Side-chain changes in a minibinder against a Streptomyces ABM domain-containing protein

Target sequence: MVVTMPPLGMRDGSARNSRCMKARHAMIRCMEKMTMLTLRPSAGRVEEVIAYYRTAGILEGSGAITAHVLVAEDDPGTVVVAALWADPAAYATWQNSPERLEFGRGMAPFFDSADGAHTREFRVAHGNIPDP

Starting binder, 90 residues: KKKKKKKKKKKKKKKKNKKKQKKLQQFLFGYNYRTQNEETYKKFKKLMEALMEALEKGDKKEEKKLRKEMLKMMKKASKKMIDEFEEVLQ

This is the structural model for those sequences.
């Protein structure tokens, strides 16, 4: 009666597969890139920049695996756009897209200074999110 | 009356220059955003500042030199960016 029930340990095989995927993912993740675009809009214009990202839908069409528009809690005048890319080619495609260039043109009026944007690029050395 | 005309002409020229500087600053923001290279941006920014000074002085020889150097830097950016640069300077 009770002995024939499916074991709860069916997930043990999944855990073993997760270890194999993590080993493969570690080698593949040498290719993953994260970018962080720091933006410092003119005083009082942070919310307009956020609304522009939201209404344009630009990140949704970027090809990034994930992307977020962040506001620094200790400096609310600072916005960071964080994006994860599958590899450098995916980012390069985005960097060169007409949509990105036009979005940047539309963003310019929200800034008093051309110094108000810079991007850092990171090779992803480790992450905790399982590969789909 | 003569004094009044000079004041009005100076005020109009001042407003036109301010509008042009704003357009150049917005172009420079777009350049920084697109290139995403701080050293390249800083070099281009210095050239832009020198170009604006040459334009104010009417130094056409320096203007031509600076435009050529700036266009060279933009060669790898895009044709649209080059067209924007030329339009703002008109």
């Amino acid at each position: 009666m009770v002995v024939t029930m499916p074991p709860l340990g069916m997930r043990d095989g999944s855990a073993r597969n997760s270890r194999c995927m993590k080993a493969r993912h570690a080698m593949i993740r040498c290719m993953e890139k994260m970018t962080m675009l720091t933006l410092r809009p003119s005083a009082g214009r942070v919310e307009e920049v956020i609304a522009y990202y939201r209404t344009a839908g630009i990140l949704e069409g970027s090809g990034a695996i994930t992307a977020h528009v962040l506001v620094a809690e200790d400096d609310p005048g600072t916005v960071v756009v964080a994006a994860l890319w599958a590899d450098p080619a995916a980012y390069a495609t985005w960097q060169n897209s007409p949509e990105r260039l036009e979005f940047g043109r539309g963003m310019a009026p929200f800034f008093d200074s051309a110094d108000g944007a810079h991007t850092r690029e990171f090779r992803v050395a480790h992450g905790n999110i399982p590969d789909p | 009356k003569k004094k009044k005309k000079k004041k009005k002409k100076k005020k109009k020229k001042k407003k036109k220059n301010k509008k042009k500087q704003k357009k150049l600053q917005q172009f420079l923001f777009g350049y920084n955003y697109r290139t995403q290279n701080e050293e390249t941006y800083k070099k281009f920014k210095k050239l832009m500042e020198a170009l604006m000074e040459a334009l104010e002085k009417g130094d056409k020889k320096e203007e031509k030199k600076l435009r050529k150097e700036m266009l060279k830097m933009m060669k790898k950016a895009s044709k649209k960016m080059i067209d924007e640069f030329e339009e703002v300077l008109q």

The site comprised a helical stretch of the target around Arg100 to Pro109, the following loop, and a strand containing Ala117 to Thr119. Binder helix 1 laid Phe29 and Tyr33 against the helical stretch, while binder Asn32 and Gln36 supplied hydrogen bonds. Binder Lys45 and Lys80 formed salt bridges with target Asp115 and Glu102, respectively. All structures and binding outcomes here were computed, not measured. Each variant was compared with the parent sequence, the best design up to that point.

Variant 1. E84I ranked better and became the parent sequence. In binder helix 4, Glu84 had only grazed target Arg105, whereas isoleucine packed against it, plausibly using the hydrocarbon portion of the arginine side chain. The pose also shifted, and binder Tyr33 gained contacts with target Tyr53 and Phe103, so the benefit may not have been purely local.

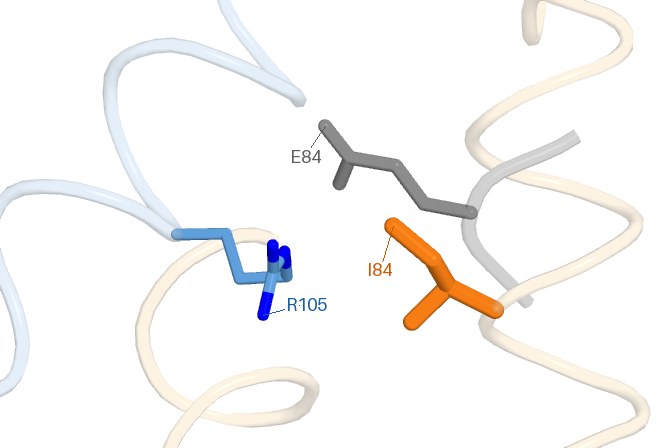
E84I beside target Arg105, with the old binder overlaid on the new pose; in close-ups, old side chains are gray, new ones orange and target residues blue. Here and below, any dashes link polar atoms that lie close in one sampled model; a bond that most other predictions lack is treated as absent in the text.

Variant 2. Q26L produced a large predicted loss. Gln26, in binder helix 1, had hydrogen-bonded to target Arg105 and packed against Ala108. Leucine cannot make that bond, which may explain why the variant had no reliable placement on the target.

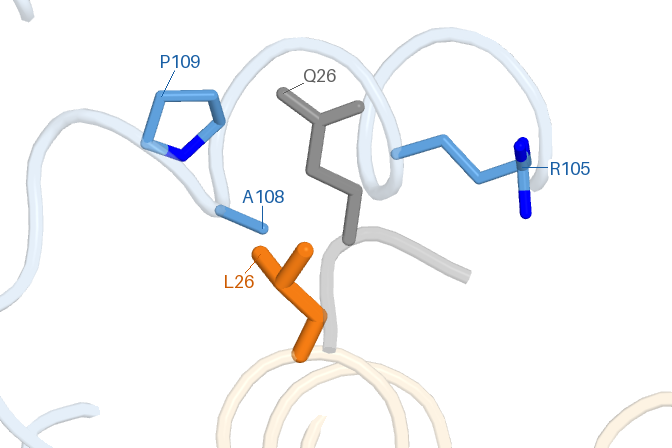
Q26L with target Arg105, Ala108 and Pro109.

Variant 3. R34K was predicted to be roughly neutral and was not retained. Arg34, in binder helix 1, had lain along target Gln95, Asn96, Arg100 and Leu101. Lysine kept the Leu101 packing and the bond from its own backbone to Arg100, while exchanging a hydrogen bond to the Asn96 backbone for one to that of Gln95. Arginine itself therefore seemed dispensable.

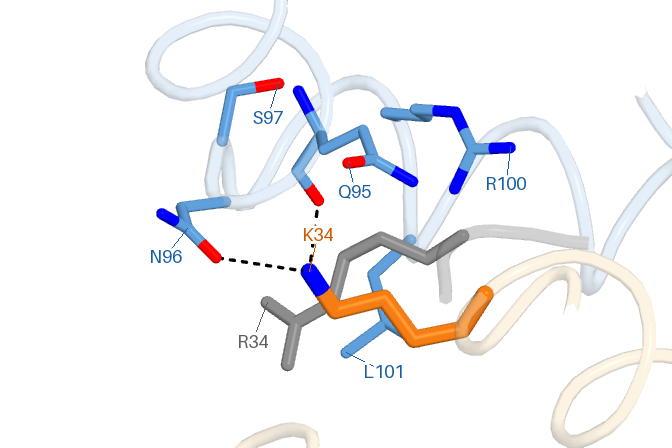
R34K with target Gln95, Asn96, Ser97, Arg100 and Leu101.

Variant 4. Q26R was far inferior by the score, and no dependable pose emerged. The change replaced a neutral hydrogen-bond partner of target Arg105 with a longer, positively charged side chain, which could have repelled it.

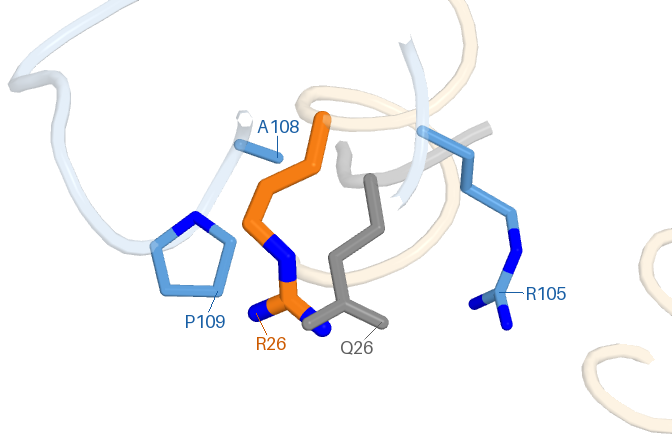
Q26R, overlaid on the earlier pose, near target Arg105, Ala108 and Pro109.

Variant 5. F27W ranked much worse, leaving the binding mode uncertain. Phe27, in binder helix 1, had made only marginal contact with target Arg105, so lost contacts did not explain the result. The larger ring may have disturbed the binder's own packing.

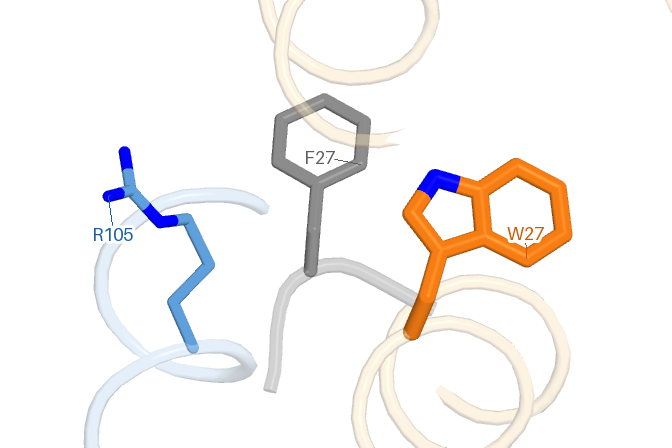
F27W near target Arg105.

Variant 6. M81Y/I84F was predicted to be harmful. In binder helix 4, Met81 had packed against target Leu101, Glu102 and Arg105; tyrosine no longer reached Glu102, while Phe84 kept the Arg105 contact. Binder Gln36 also lost hydrogen bonds to the target strand. Rigid rings may have fitted less well than aliphatic chains, but the two changes were not separated here.

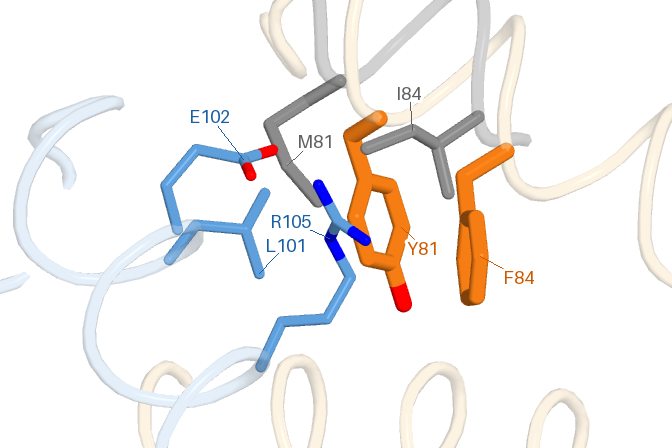
M81Y/I84F with target Leu101, Glu102 and Arg105.

Variant 7. Q26Y gave a large predicted loss. Tyrosine packed against target Ala108 and Pro109 but lacked the glutamine's hydrogen bond to Arg105. Together with the leucine and arginine results, this suggested that the position suited a modestly sized, neutral polar side chain.

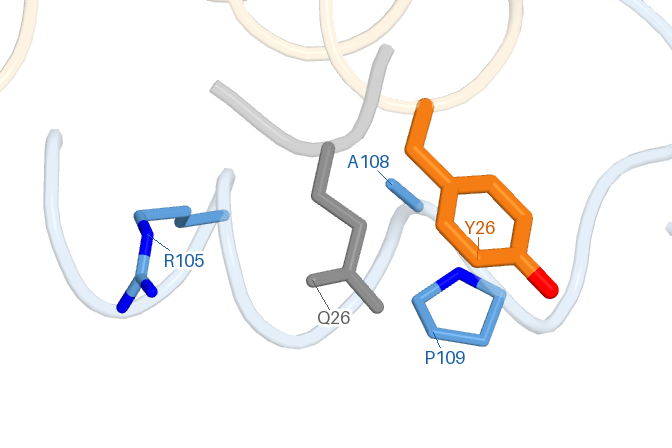
Q26Y with target Arg105, Ala108 and Pro109.

Variant 8. S78M ranked far below the parent sequence. Ser78, in a binder loop, had hydrogen-bonded to target Glu102. Methionine removed the hydroxyl and added bulk, either of which could account for the failure to predict a settled complex.

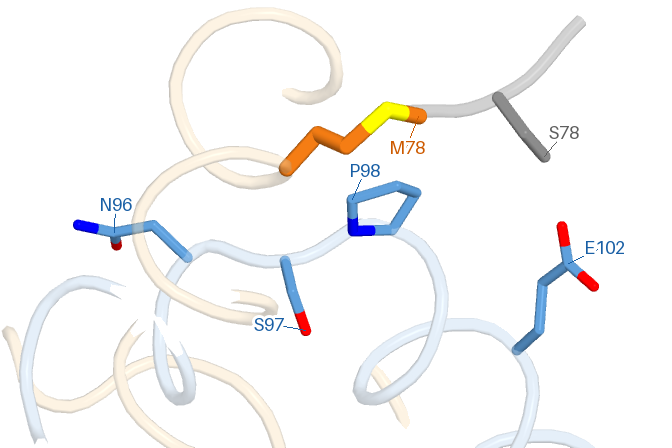
S78M, overlaid on the earlier pose, near target Asn96, Ser97, Pro98 and Glu102.

Variant 9. F27L/Y31F was predicted to be very harmful and yielded no trustworthy pose. In binder helix 1, Phe27 had merely brushed target Arg105, and Tyr31 target Leu101. Such slight contacts offered little explanation; a role in holding the binder's shape was possible, but neither change could be singled out.

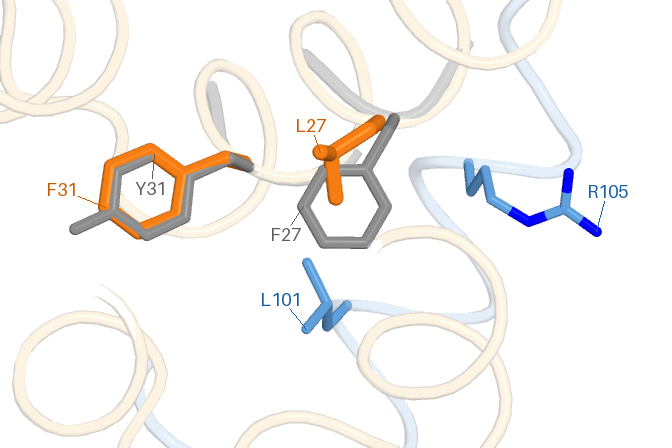
F27L/Y31F, overlaid on the earlier pose, near target Leu101 and Arg105.

Variant 10. Q36V was markedly inferior by the score. From the loop after binder helix 1, Gln36 had hydrogen-bonded to the backbone of target Ala117, His118 and Thr119, and to the Thr119 side chain. Short, nonpolar valine cannot satisfy an exposed strand edge in this way, a likely reason that its pose remained unresolved.

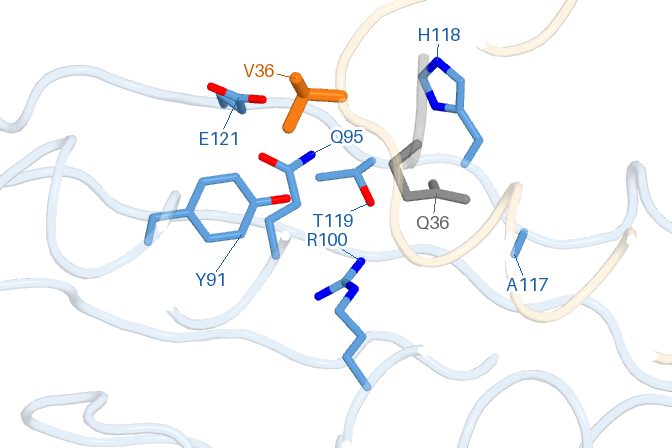
Q36V, overlaid on the earlier pose, near target Tyr91, Gln95, Arg100, Ala117 to Thr119 and Glu121.

Variant 11. M81F ranked worse. Phenylalanine made no persistent target contact, giving up the methionine's packing against target Leu101, Glu102 and Arg105. Like the earlier tyrosine result, this suggested that a flexible chain followed the surface better than a ring.

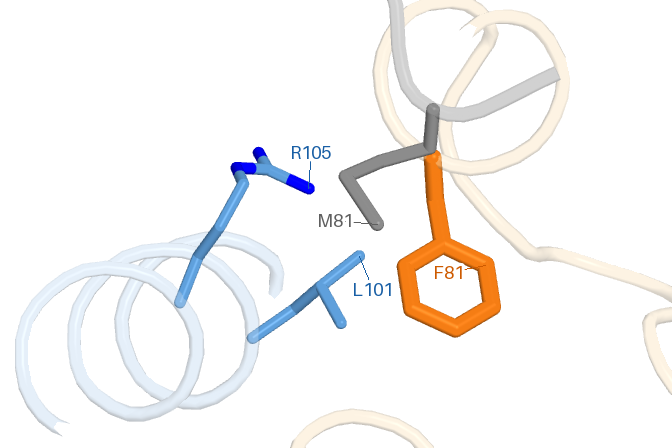
M81F with target Leu101 and Arg105, the old binder overlaid on the new pose.

Variant 12. R34T/Q36L led to a large predicted loss, with no credible pose. It removed both the long side chain lying along target Gln95 to Leu101 and the amide that bonded to the strand. Given the Q36V result, losing that amide may have sufficed, although the effect of threonine was not isolated.

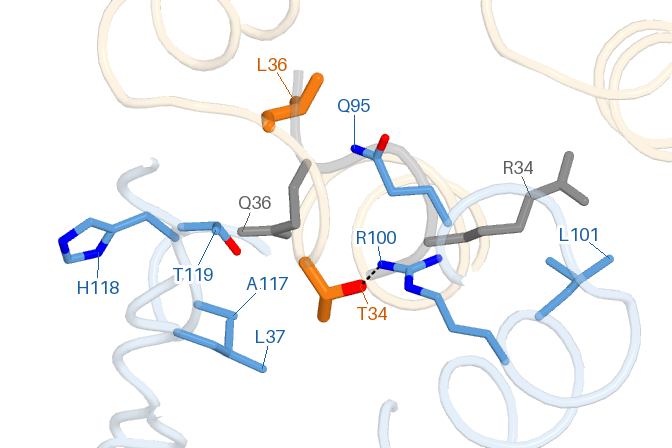
R34T/Q36L with target Leu37, Gln95, Arg100, Leu101 and Ala117 to Thr119.

Variant 13. S78H ranked much worse, and its placement was uncertain. Histidine can form hydrogen bonds, yet it evidently did not substitute for the serine beside target Glu102. With methionine also disfavored, small size appeared to matter in this binder loop.

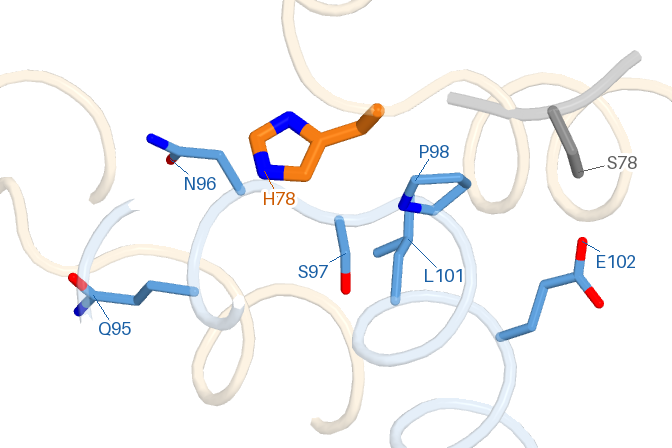
S78H, overlaid on the earlier pose, near target Gln95 to Pro98, Leu101 and Glu102.

Variant 14. F29W/Q36H was inferior by the score. Trp29 retained the phenylalanine's packing against target Met107, Ala108, Phe111 and Ala114, lost Ser113, and extended to Gly104, Gly116 and Ala117. His36 bonded to target Tyr91, Gln95 and Thr119 but lacked the glutamine's bonds to the strand backbone. Broader contact thus brought no net benefit, and either change could have been responsible.

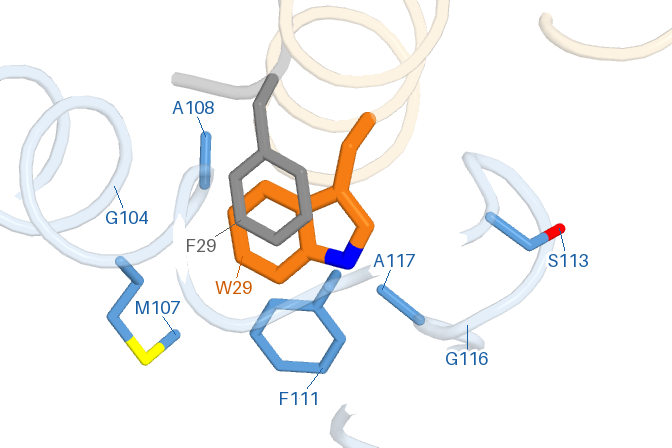
F29W with target Gly104, Met107, Ala108, Phe111, Ser113, Gly116 and Ala117.

Variant 15. N32Y/K75E was predicted to be strongly harmful, and no reliable complex was obtained. Asn32, in binder helix 1, had hydrogen-bonded to the target Ala114 backbone, and Lys75, in a binder loop, to target Asn96. A bulky ring at the first position, a reversed charge at the second, or both may have disrupted the fit.

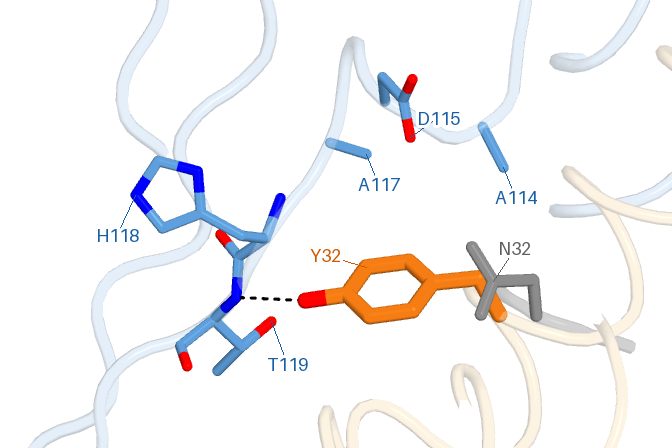
N32Y with target Ala114, Asp115 and Ala117 to Thr119.

Variant 16. G30L was superior by the score and was carried forward with E84I. Gly30, in binder helix 1, had scarcely reached target Leu101, Gly104 and Arg105, whereas leucine packed against each. It probably filled the space left where one glycine faced another, and leucine also favors helix formation more than glycine does.

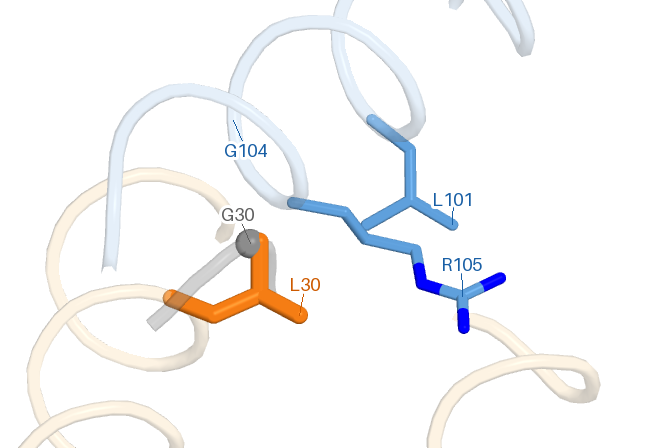
G30L with target Leu101, Gly104 and Arg105.

Variant 17. R34Q/M73H gave a predicted gain and joined the parent sequence. Arg34 had sat close to the like-charged target Arg100. Neutral glutamine hydrogen-bonded to that residue while keeping the Leu101 packing and the bond to the Gln95 backbone. Relief of repulsion was a plausible cause, consistent with lysine bringing no gain. Position 73, in binder helix 3, had no lasting target contact before or after, but an indirect contribution could not be excluded.

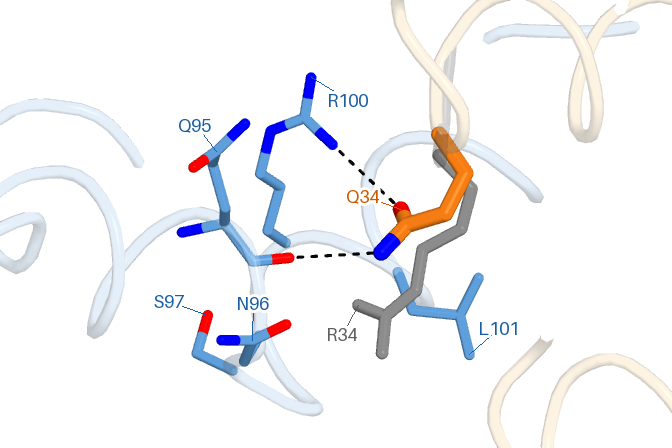
R34Q with target Gln95, Asn96, Ser97, Arg100 and Leu101.

Variant 18. L28A/N32S ranked far worse and was discarded. In binder helix 1, Ala28 still touched target Ala114, but Ser32 bonded only to the Ala117 backbone, losing the asparagine's bond to Ala114. Binder Phe29 also lost Ala114, and binder Tyr41 its bond to the target Asp115 backbone. Shortening both side chains may have loosened the hold on this loop, though their shares were unknown.

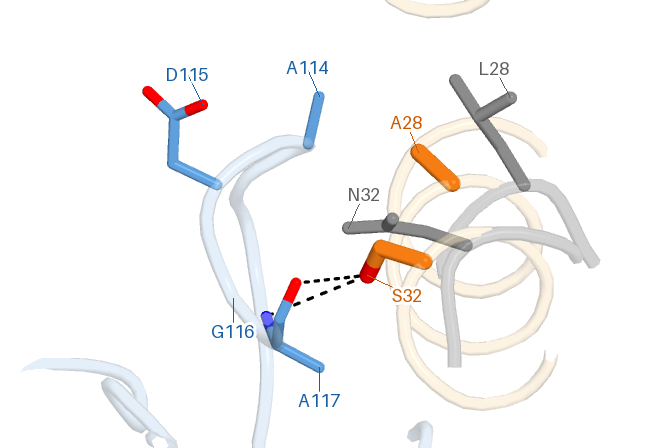
L28A/N32S with target Ala114, Asp115, Gly116 and Ala117.

The best design was variant 17, carrying G30L/R34Q/M73H/E84I. It ranked far better than the starting binder, and its interface was predicted with confidence.

Final sequence: KKKKKKKKKKKKKKKKNKKKQKKLQQFLFLYNYQTQNEETYKKFKKLMEALMEALEKGDKKEEKKLRKEMLKHMKKASKKMIDIFEEVLQ

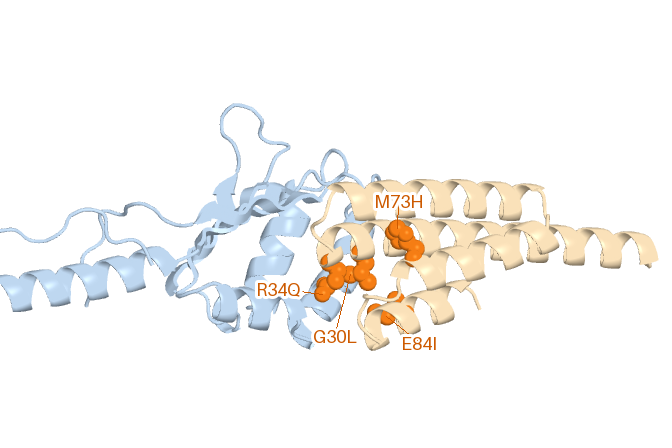
The final complex, with the target pale blue, the binder pale orange and side chains that differ from the start as orange spheres.

Overall, the predictions favored nonpolar packing along the target's helical face. Binder Phe29 covered target Met107, Ala108 and Phe111, and binder Tyr33 covered target Leu37, Gly104 and Met107. Aliphatic side chains suited binder position 30, over target Leu101 to Arg105, and position 84, against Arg105.

Around this core, the predictions favored neutral amides: binder Asn32 at the target Ala114 and Ala117 backbone, Gln34 beside target Arg100, and Gln36, which finally bonded to target Tyr91 and Gln95. Binder Gln26 outranked every replacement tried, although it finished by packing on target Ala108 and Pro109 without the Arg105 bond. Binder Tyr41 and Lys45 at target Asp115, and Lys80 at target Glu102, completed the modelled interface but were never varied.

The predictions argued against enlarging Ser78, placing rings at position 81, making position 36 nonpolar, or shortening positions 28 and 32 together. Added positive charge near the target arginines also appeared unfavorable, and even the peripheral binder Phe27 was best left unchanged.